# Side-chain changes in a nanobody directed at proteasome assembly chaperone 3

The surface that the binder covered on proteasome assembly chaperone 3, a protein from the leotiomyceta fungi, had two neighbouring parts. One was a strand near the amino terminus, which offered backbone for hydrogen bonding. The other was the face of a helix near the carboxyl terminus, where hydrophobic side chains lay among charged ones. The binder was a nanobody (VHH) of 126 residues, numbered here sequentially along the chain, as is the target.

Target sequence: MASAIQGHGSSSTPIEVSFPLPKAPQTNIHMQLRNNGTSLLLFLTTTTPESASSTPLGSFVYSMPNKSSPSNPYSTPLYTHSANLDFTTRLSKVLARKMNKPVYVGNSISFASAGMGGTVEEEMEGFRRIVEVVTGLAEKDKELANQ

Starting binder sequence: EVQLLESGGGLVQAGDSLRLSCAASGRTFSIKSMGWFRQAPGKEREFVAAIHFKYELMYYADSVKGRFTISRDNAKNTVYLQMNSLKPEDTAIYYCAASVSDLLTRLYNANEYDYWGQGTQVTVSS

Predicted starting complex, target first:
């Protein structure tokens, strides 16, 4: 059994997975996802074959559903890094809407160090894959109901 | 039916590396994920690593993170386990398993796998 340290006051075990970027397969996304029942906490970073150290501290953004305008979730940056703030904000808003709950996203992904240097296509495909993985992990697997 | 054949086991010293292979044959198009489990003498079978085919999601037991890497060669229907920095506690029979169910978070659970190989022995001395 893959073990995870249950945090004090937390009711859920975090899910840790990694997967290659669709357009830069030598670069892996490492994802930690924690569902606290009332909110979703997501951390993202990248590594490369040469990766010996973590990337710098990235952006951390909170978003929540907007009952008055469901297509426009509320969003508030909690910590900002200009290079990835826009990506992190858009991702947190999409996830808050799709998951219909508050979402925290901490993002240290570096597309500049990915295959083609962080092209628009690499970023768009990475974004899509992250959304697909999070929604799949949160909605389709019986494991979330049993553990 | 799906058949799984492990290879690459052996006797090595602590700190060495080994690469296990698991070749799938038969109705391989039905496989959605594959994983590696191990069983040491007198212990229960435990999860090591798994890969979900559609999104290439990779899962690892805490005891092997950073040392083991799972990968897949689609062209050959083969999954690999690269085992680096081996320790005596890694000594076990390693089993390959395959699931036809679309599992995303239950890949660590042996009961969710439909097909199993016969196992390959890995022994890490001193």
């Amino acid at each position: 059994m893959a073990s995870a340290i249950q945090g004090h006051g937390s009711s859920s075990t975090p899910i840790e997975v990694s997967f290659p970027l669709p357009k830069a397969p030598q670069t892996n996304i490492h994802m930690q996802l924690r569902n606290n029942g009332t909110s979703l906490l997501l951390f993202l970073t990248t590594t490369t074959p040469e990766s010996a150290s973590s990337t710098p501290l990235g952006s951390f953004v909170y978003s929540m559903p907007n009952k008055s305008s469901p297509s426009n979730p509320y969003s508030t940056p909690l910590y900002t890094h200009s290079a990835n703030l826009d990506f992190t904000t858009r991702l947190s808003k999409v996830l808050a809407r799709k998951m219909n709950k508050p979402v925290y996203v901490g993002n240290s992904i570096s597309f500049a160090s990915a295959g083609m240097g962080g092209t628009v296509e690499e970023e768009m495909e990475g974004f899509r894959r992250i959304v697909e993985v999070v929604t799949g992990l949160a909605e389709k697997d019986k494991e979330l109901a049993n553990q | 039916e799906v058949q799984l054949l492990e290879s690459g086991g052996g006797l090595v010293q602590a700190g060495d590396s080994l690469r296990l292979s698991c070749a799938a044959s038969g109705r391989t198009f039905s496989i959605k994920s594959m994983g590696w489990f191990r069983q040491a003498p007198g212990k229960e079978r435990e999860f090591v690593a798994a890969i979900h085919f559609k999104y290439e999601l990779m899962y690892y037991a805490d005891s092997v993170k950073g040392r083991f890497t799972i990968s897949r060669d689609n062209a050959k229907n083969t999954v690999y386990l690269q085992m680096n920095s081996l320790k005596p506690e890694d000594t076990a029979i390693y089993y390959c398993a395959a699931s036809v169910s679309d599992l995303l978070t239950r890949l660590y659970n042996a009961n969710e796998y439909d097909y199993w190989g016969q196992g390959t022995q890995v022994t890490v001395s001193s």

In the starting design, the binder's CDR2 ran along the strand. Its Glu56 touched target Pro20, Met58 formed a backbone hydrogen bond with target Ser18, and Tyr59 rested on target Val17. Binder Tyr55 met the helix at Glu132 and Val133, while binder Leu57 reached both strand and helix. From CDR3, Leu104 and Thr105 covered the target's helix between Gly136 and Asp141. In the framework, Lys65 formed a salt bridge with target Glu16.

All structures and binding effects described here were calculated, and only experiment could confirm them. Each candidate carried a single change to the baseline, meaning the best design up to that point.

Candidate 1. The prediction was that Thr105Arg, in CDR3, left binding about unchanged. Threonine had lain against target Leu137 and Asp141 and formed a hydrogen bond with the latter. Arginine made a salt bridge with Asp141, touched target Ile15 and hydrogen-bonded to the backbone of target Ser10 and Thr13. However, the contact with Leu137 disappeared and the binder shifted, so the gains may simply have offset the losses. The starting design remained the baseline.

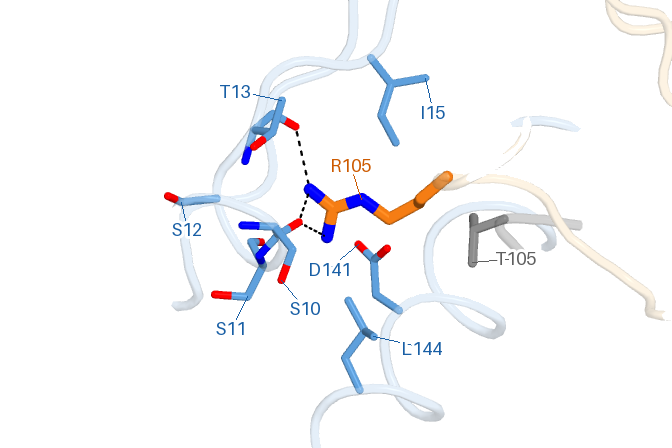
Thr105Arg near target Ser10, Thr13, Ile15 and Asp141, with the old side chain in gray, the new one in orange and the target's residues in blue. Only one of the repeated predictions is pictured each time, with dashes for its possible hydrogen bonds; some don't hold up in repeat predictions, and the text doesn't count them.

Candidate 2. Once Leu57Ser was made in CDR2, the predicted interaction with the target was severely undermined. Leucine had bridged target Phe19 on the strand and Val133 on the helix, whereas the serine variant could not be placed reliably on the target. A short, polar side chain probably left this hydrophobic site unfilled. Leucine was retained.

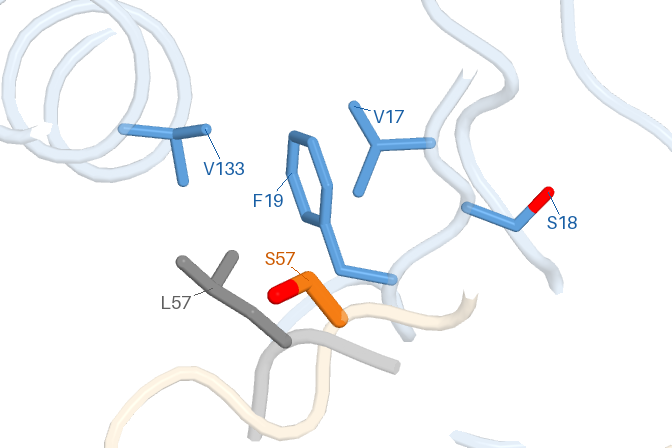
Leu57Ser with target Val17, Ser18, Phe19 and Val133.

Candidate 3. Following Tyr108Leu, in CDR3, the modelled complex showed improved binding. Neither tyrosine nor leucine kept a steady contact with the target, but nearby binder Arg106 now rested against target Leu144. The smaller residue may have let the loop settle differently against the helix, although the contacts did not establish this. The candidate became the baseline.

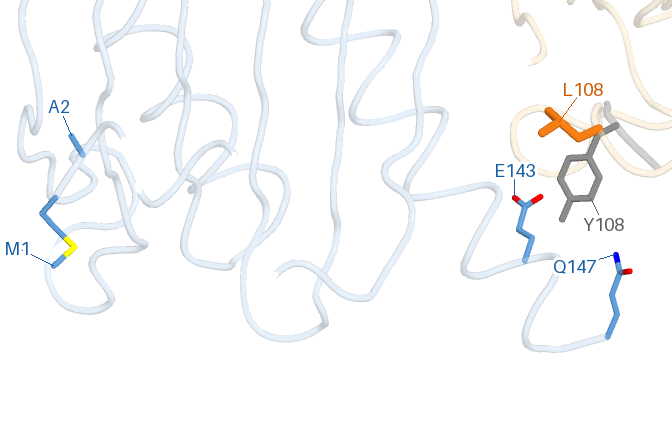
Tyr108Leu with target Met1, Ala2, Glu143 and Gln147.

Candidate 4. Incorporating Met58Tyr, in CDR2, was expected to reduce affinity sharply. Methionine had lain against target Ser18 and Phe19 while its backbone paired with that of Ser18. With tyrosine, no dependable binding arrangement emerged. Tyrosine has the same backbone groups, so the likelier difficulty was its broad, rigid ring, which may have fitted poorly where a flexible chain had allowed close approach to the strand. The change was discarded.

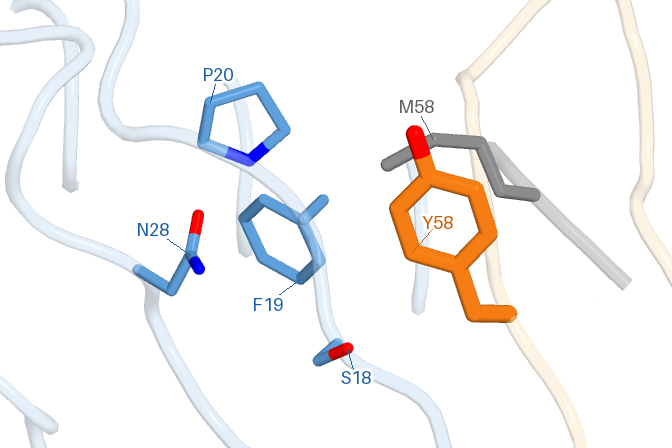
Met58Tyr beside target Ser18, Phe19, Pro20 and Asn28.

Candidate 5. The calculation suggested that Arg106Trp, in CDR3, greatly weakened binding. Arginine had leaned on target Leu144, and the tryptophan variant had no well-defined position on the target. A hydrophobic neighbour might seem to invite an aromatic ring, but arginine combines a pliable hydrocarbon stem with a charged tip that can stay in water. Tryptophan offers neither, and may have disturbed the loop. Arginine stayed.

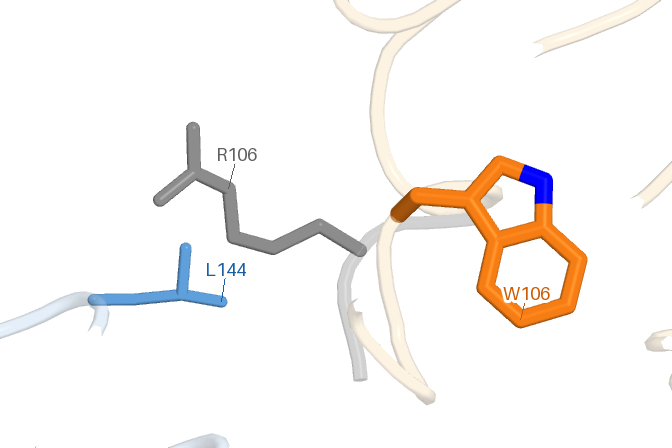
Arg106Trp, overlaid on the baseline pose, next to target Leu144.

Candidate 6. With Leu104Glu in place in CDR3, the computed interaction was much weaker. Leucine had contacted target Leu137 and Lys140, and the model could not settle on a complex for the glutamate variant. Although glutamate could in principle pair with the lysine, holding a charge against Leu137 probably cost more than such a pairing could return. The baseline was kept.

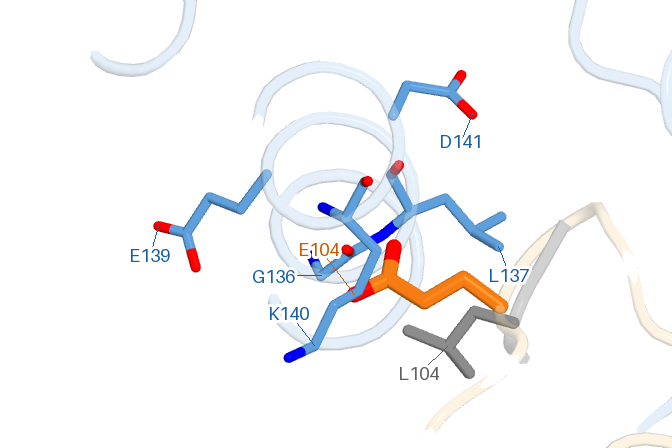
Leu104Glu, overlaid on the baseline pose, among target Gly136, Leu137, Glu139, Lys140 and Asp141.

Candidate 7. After Tyr55Leu, in CDR2, the complex showed strongly impaired binding in the prediction. Tyrosine had spread across target Arg129, Glu132 and Val133, a patch on which a flat ring with a polar tip can meet both hydrocarbon and charged groups. The leucine variant's placement was uncertain. Hydrophobicity alone appeared insufficient here, perhaps because leucine lacked the ring's reach and shape. The change was not carried forward.

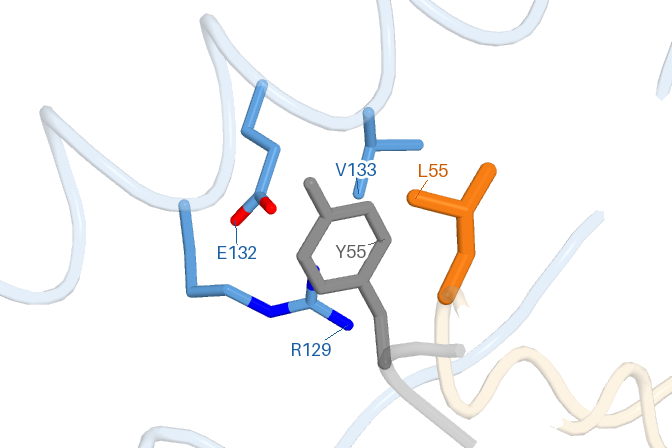
Tyr55Leu facing target Arg129, Glu132 and Val133.

Candidate 8. Introducing Leu104His into CDR3 was predicted to lower affinity considerably. In place of leucine's contacts with target Leu137 and Lys140, the model offered no trustworthy interface. Histidine is mostly uncharged at neutral pH, so its resemblance to glutamate in outcome suggested that the problem went beyond negative charge. Both residues are polar, and neither reproduces leucine's branched hydrocarbon surface. Leucine remained at this position.

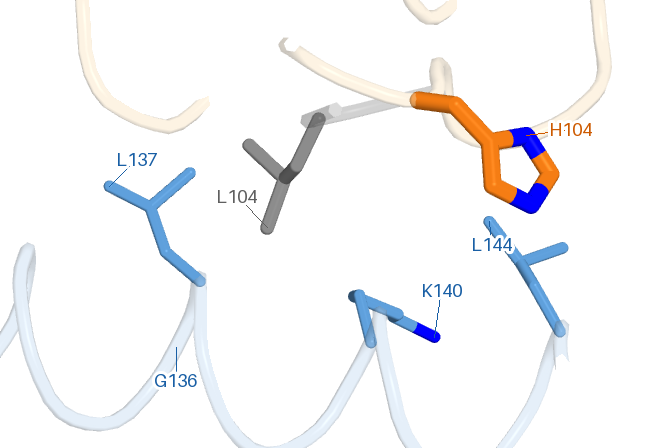
Leu104His, overlaid on the baseline pose, with target Gly136, Leu137, Lys140 and Leu144.

Candidate 9. The estimate for Leu57Phe, in CDR2, was a large loss of binding. Leucine had fitted between target Phe19 and Val133, but the phenylalanine variant found no convincing fit. This change preserved hydrophobic character while adding bulk. Taken with the serine result, it implied a site that was selective for size and shape, with too little room for a ring. The baseline stood.

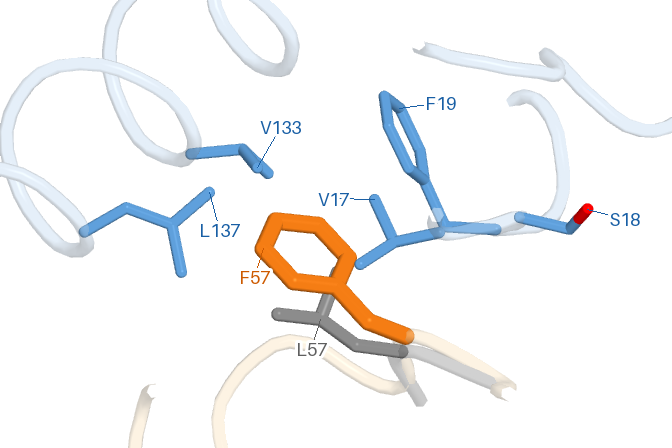
Leu57Phe, overlaid on the baseline pose, with target Val17, Phe19, Val133 and Leu137.

Candidate 10. Once Thr105Ile was made in CDR3, the modelled interaction was badly undermined. In this baseline, threonine only grazed target Ile15, Leu137, Asp141 and Leu144, yet the isoleucine variant could not be positioned with confidence. Such light contacts did not explain so large an effect. Since arginine had been tolerated in the starting design, the position may have needed a polar group near Asp141. Threonine was retained.

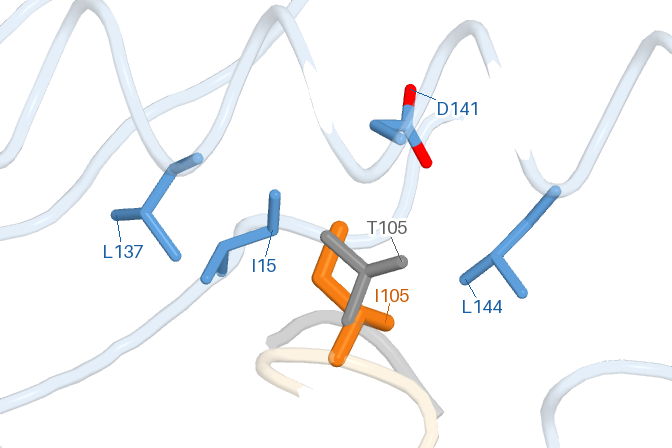
Thr105Ile amid target Ile15, Leu137, Asp141 and Leu144.

Candidate 11. Following Tyr55Asp, in CDR2, the complex showed far poorer predicted binding. Tyrosine's cover of target Arg129, Glu132 and Val133 gave way to an ill-defined arrangement. Aspartate might have been attracted to Arg129, but also repelled by Glu132. Because uncharged leucine had fared badly too, loss of the broad aromatic surface was the simplest shared explanation. Tyrosine stayed.

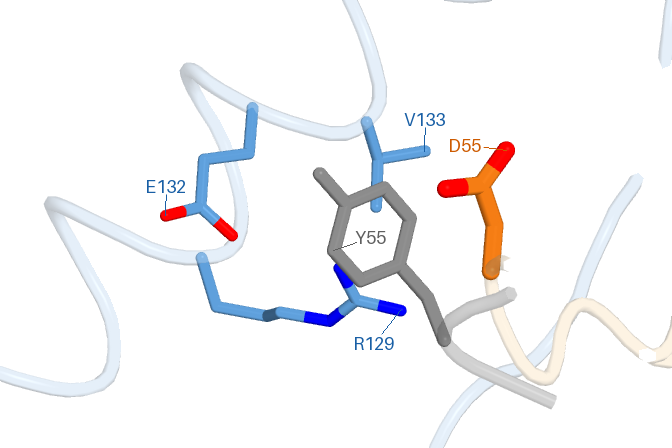
Tyr55Asp facing target Arg129, Glu132 and Val133.

Candidate 12. Incorporating Tyr59Trp, at the end of CDR2, was expected to reduce affinity greatly. Tyrosine had rested on target Val17, and no reliable complex was obtained with tryptophan. The larger ring system may have crowded the strand beside the backbone pairing of binder Met58, though loss of the hydroxyl could also have mattered. The change was set aside.

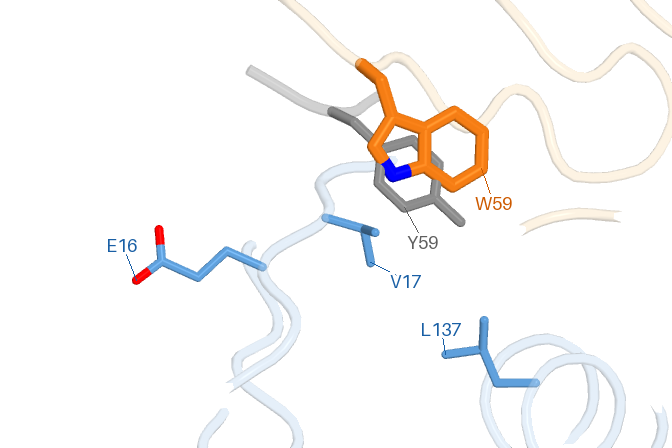
Tyr59Trp near target Glu16, Val17 and Leu137.

Candidate 13. The model indicated that Leu57Gly, in CDR2, weakened binding severely. Glycine removed the side chain that had joined target Phe19 and Val133, and the binder's location became uncertain. An empty hydrophobic site, as proposed for serine, was the probable cause, and added backbone flexibility may have compounded it. The baseline was unchanged.

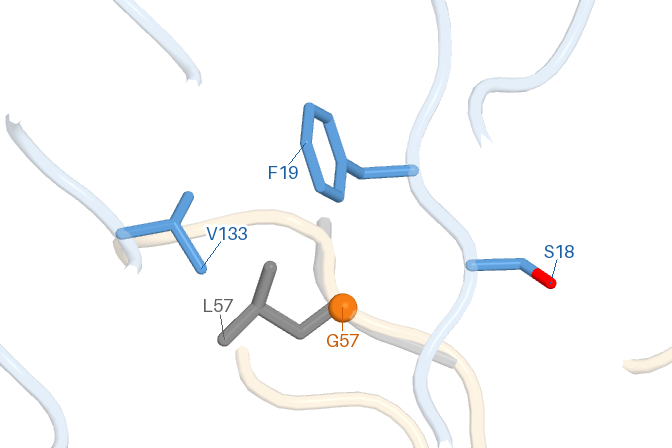
Leu57Gly, overlaid on the baseline pose, beside target Ser18, Phe19 and Val133.

Candidate 14. Once Asp102Ser was made in CDR3, the predicted interaction with the target was greatly strengthened. Aspartate had touched target Lys140 and formed a salt bridge with it. Serine made no steady contact, and binder Leu104 also lost its contact with Lys140. These losses did not account for the gain. An exposed salt bridge often contributes little, and this one may have held the loop in a less favorable position. The candidate became the baseline, with Tyr108Leu retained.

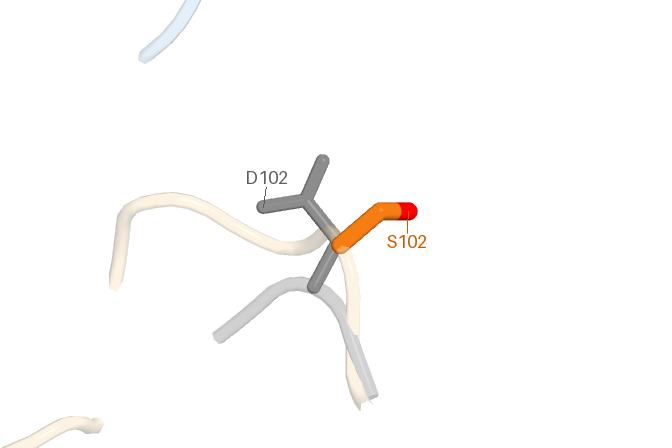
Asp102Ser, with the earlier binder overlaid on the new pose and no target residue near enough to be drawn.

Candidate 15. Following Leu57Val, in CDR2, the modelled complex showed greatly impaired binding. Valine kept leucine's contacts with target Phe19 and Val133 and added one with target Val17, while binder Leu104 regained target Leu137. The binder also shifted, perhaps to accommodate the shorter side chain. A longer list of contacts thus did not mean a better predicted fit, in keeping with a site matched closely to leucine. The change was not adopted.

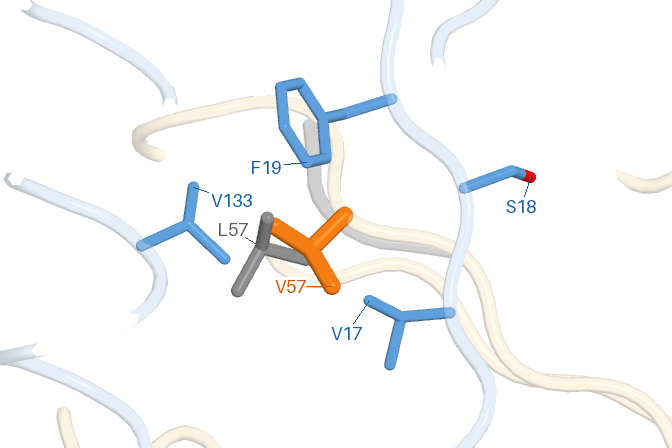
Leu57Val with target Val17, Ser18, Phe19 and Val133.

The best design overall was candidate 14, which combined Asp102Ser and Tyr108Leu. Its predicted binding was far better than that of the starting design, although its interface was modelled with only moderate confidence.

Final binder sequence: EVQLLESGGGLVQAGDSLRLSCAASGRTFSIKSMGWFRQAPGKEREFVAAIHFKYELMYYADSVKGRFTISRDNAKNTVYLQMNSLKPEDTAIYYCAASVSSLLTRLLNANEYDYWGQGTQVTVSS

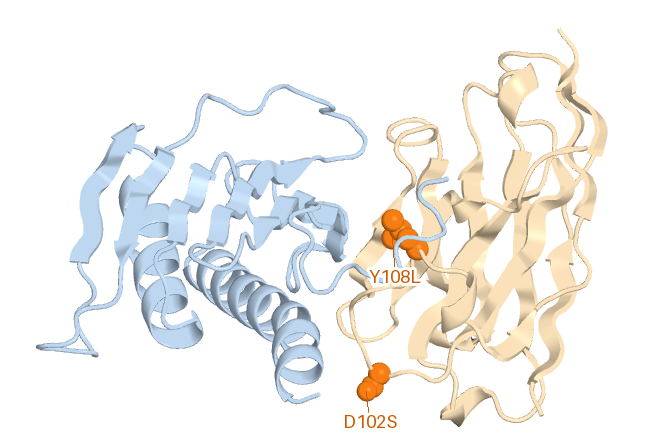
The whole final complex, with the target in pale blue, the binder in pale orange and the side chains that differ from the start as orange spheres.

Along the target's strand and the adjoining helix, the predictions favored a closely fitted CDR2. They called for leucine at binder position 57, between target Phe19 and Val133, where smaller and larger replacements all fared much worse. They also favored the aromatic Tyr55 over target Arg129, Glu132 and Val133, the flexible Met58 with its backbone paired to target Ser18, and Tyr59 on target Val17. Binder Lys65 kept its salt bridge to target Glu16, while binder Asp62 lay near that like charge; neither position was varied.

Further along the helix, the final design placed binder Leu103 against target Lys140 and Glu143, Leu104 against Gly136, and Thr105 against Leu137. Here the predictions favored a hydrocarbon side chain at binder position 104, a polar one at 105, and arginine over tryptophan at 106. Both gains came from smaller residues, serine at 102 and leucine at 108, that made no steady contact with the target. The changes to avoid, on this computed evidence, were bulkier rings at positions 57 to 59, loss of the ring at 55, polar groups at 57 or 104, and an aspartate at 102, even though it could pair with target Lys140.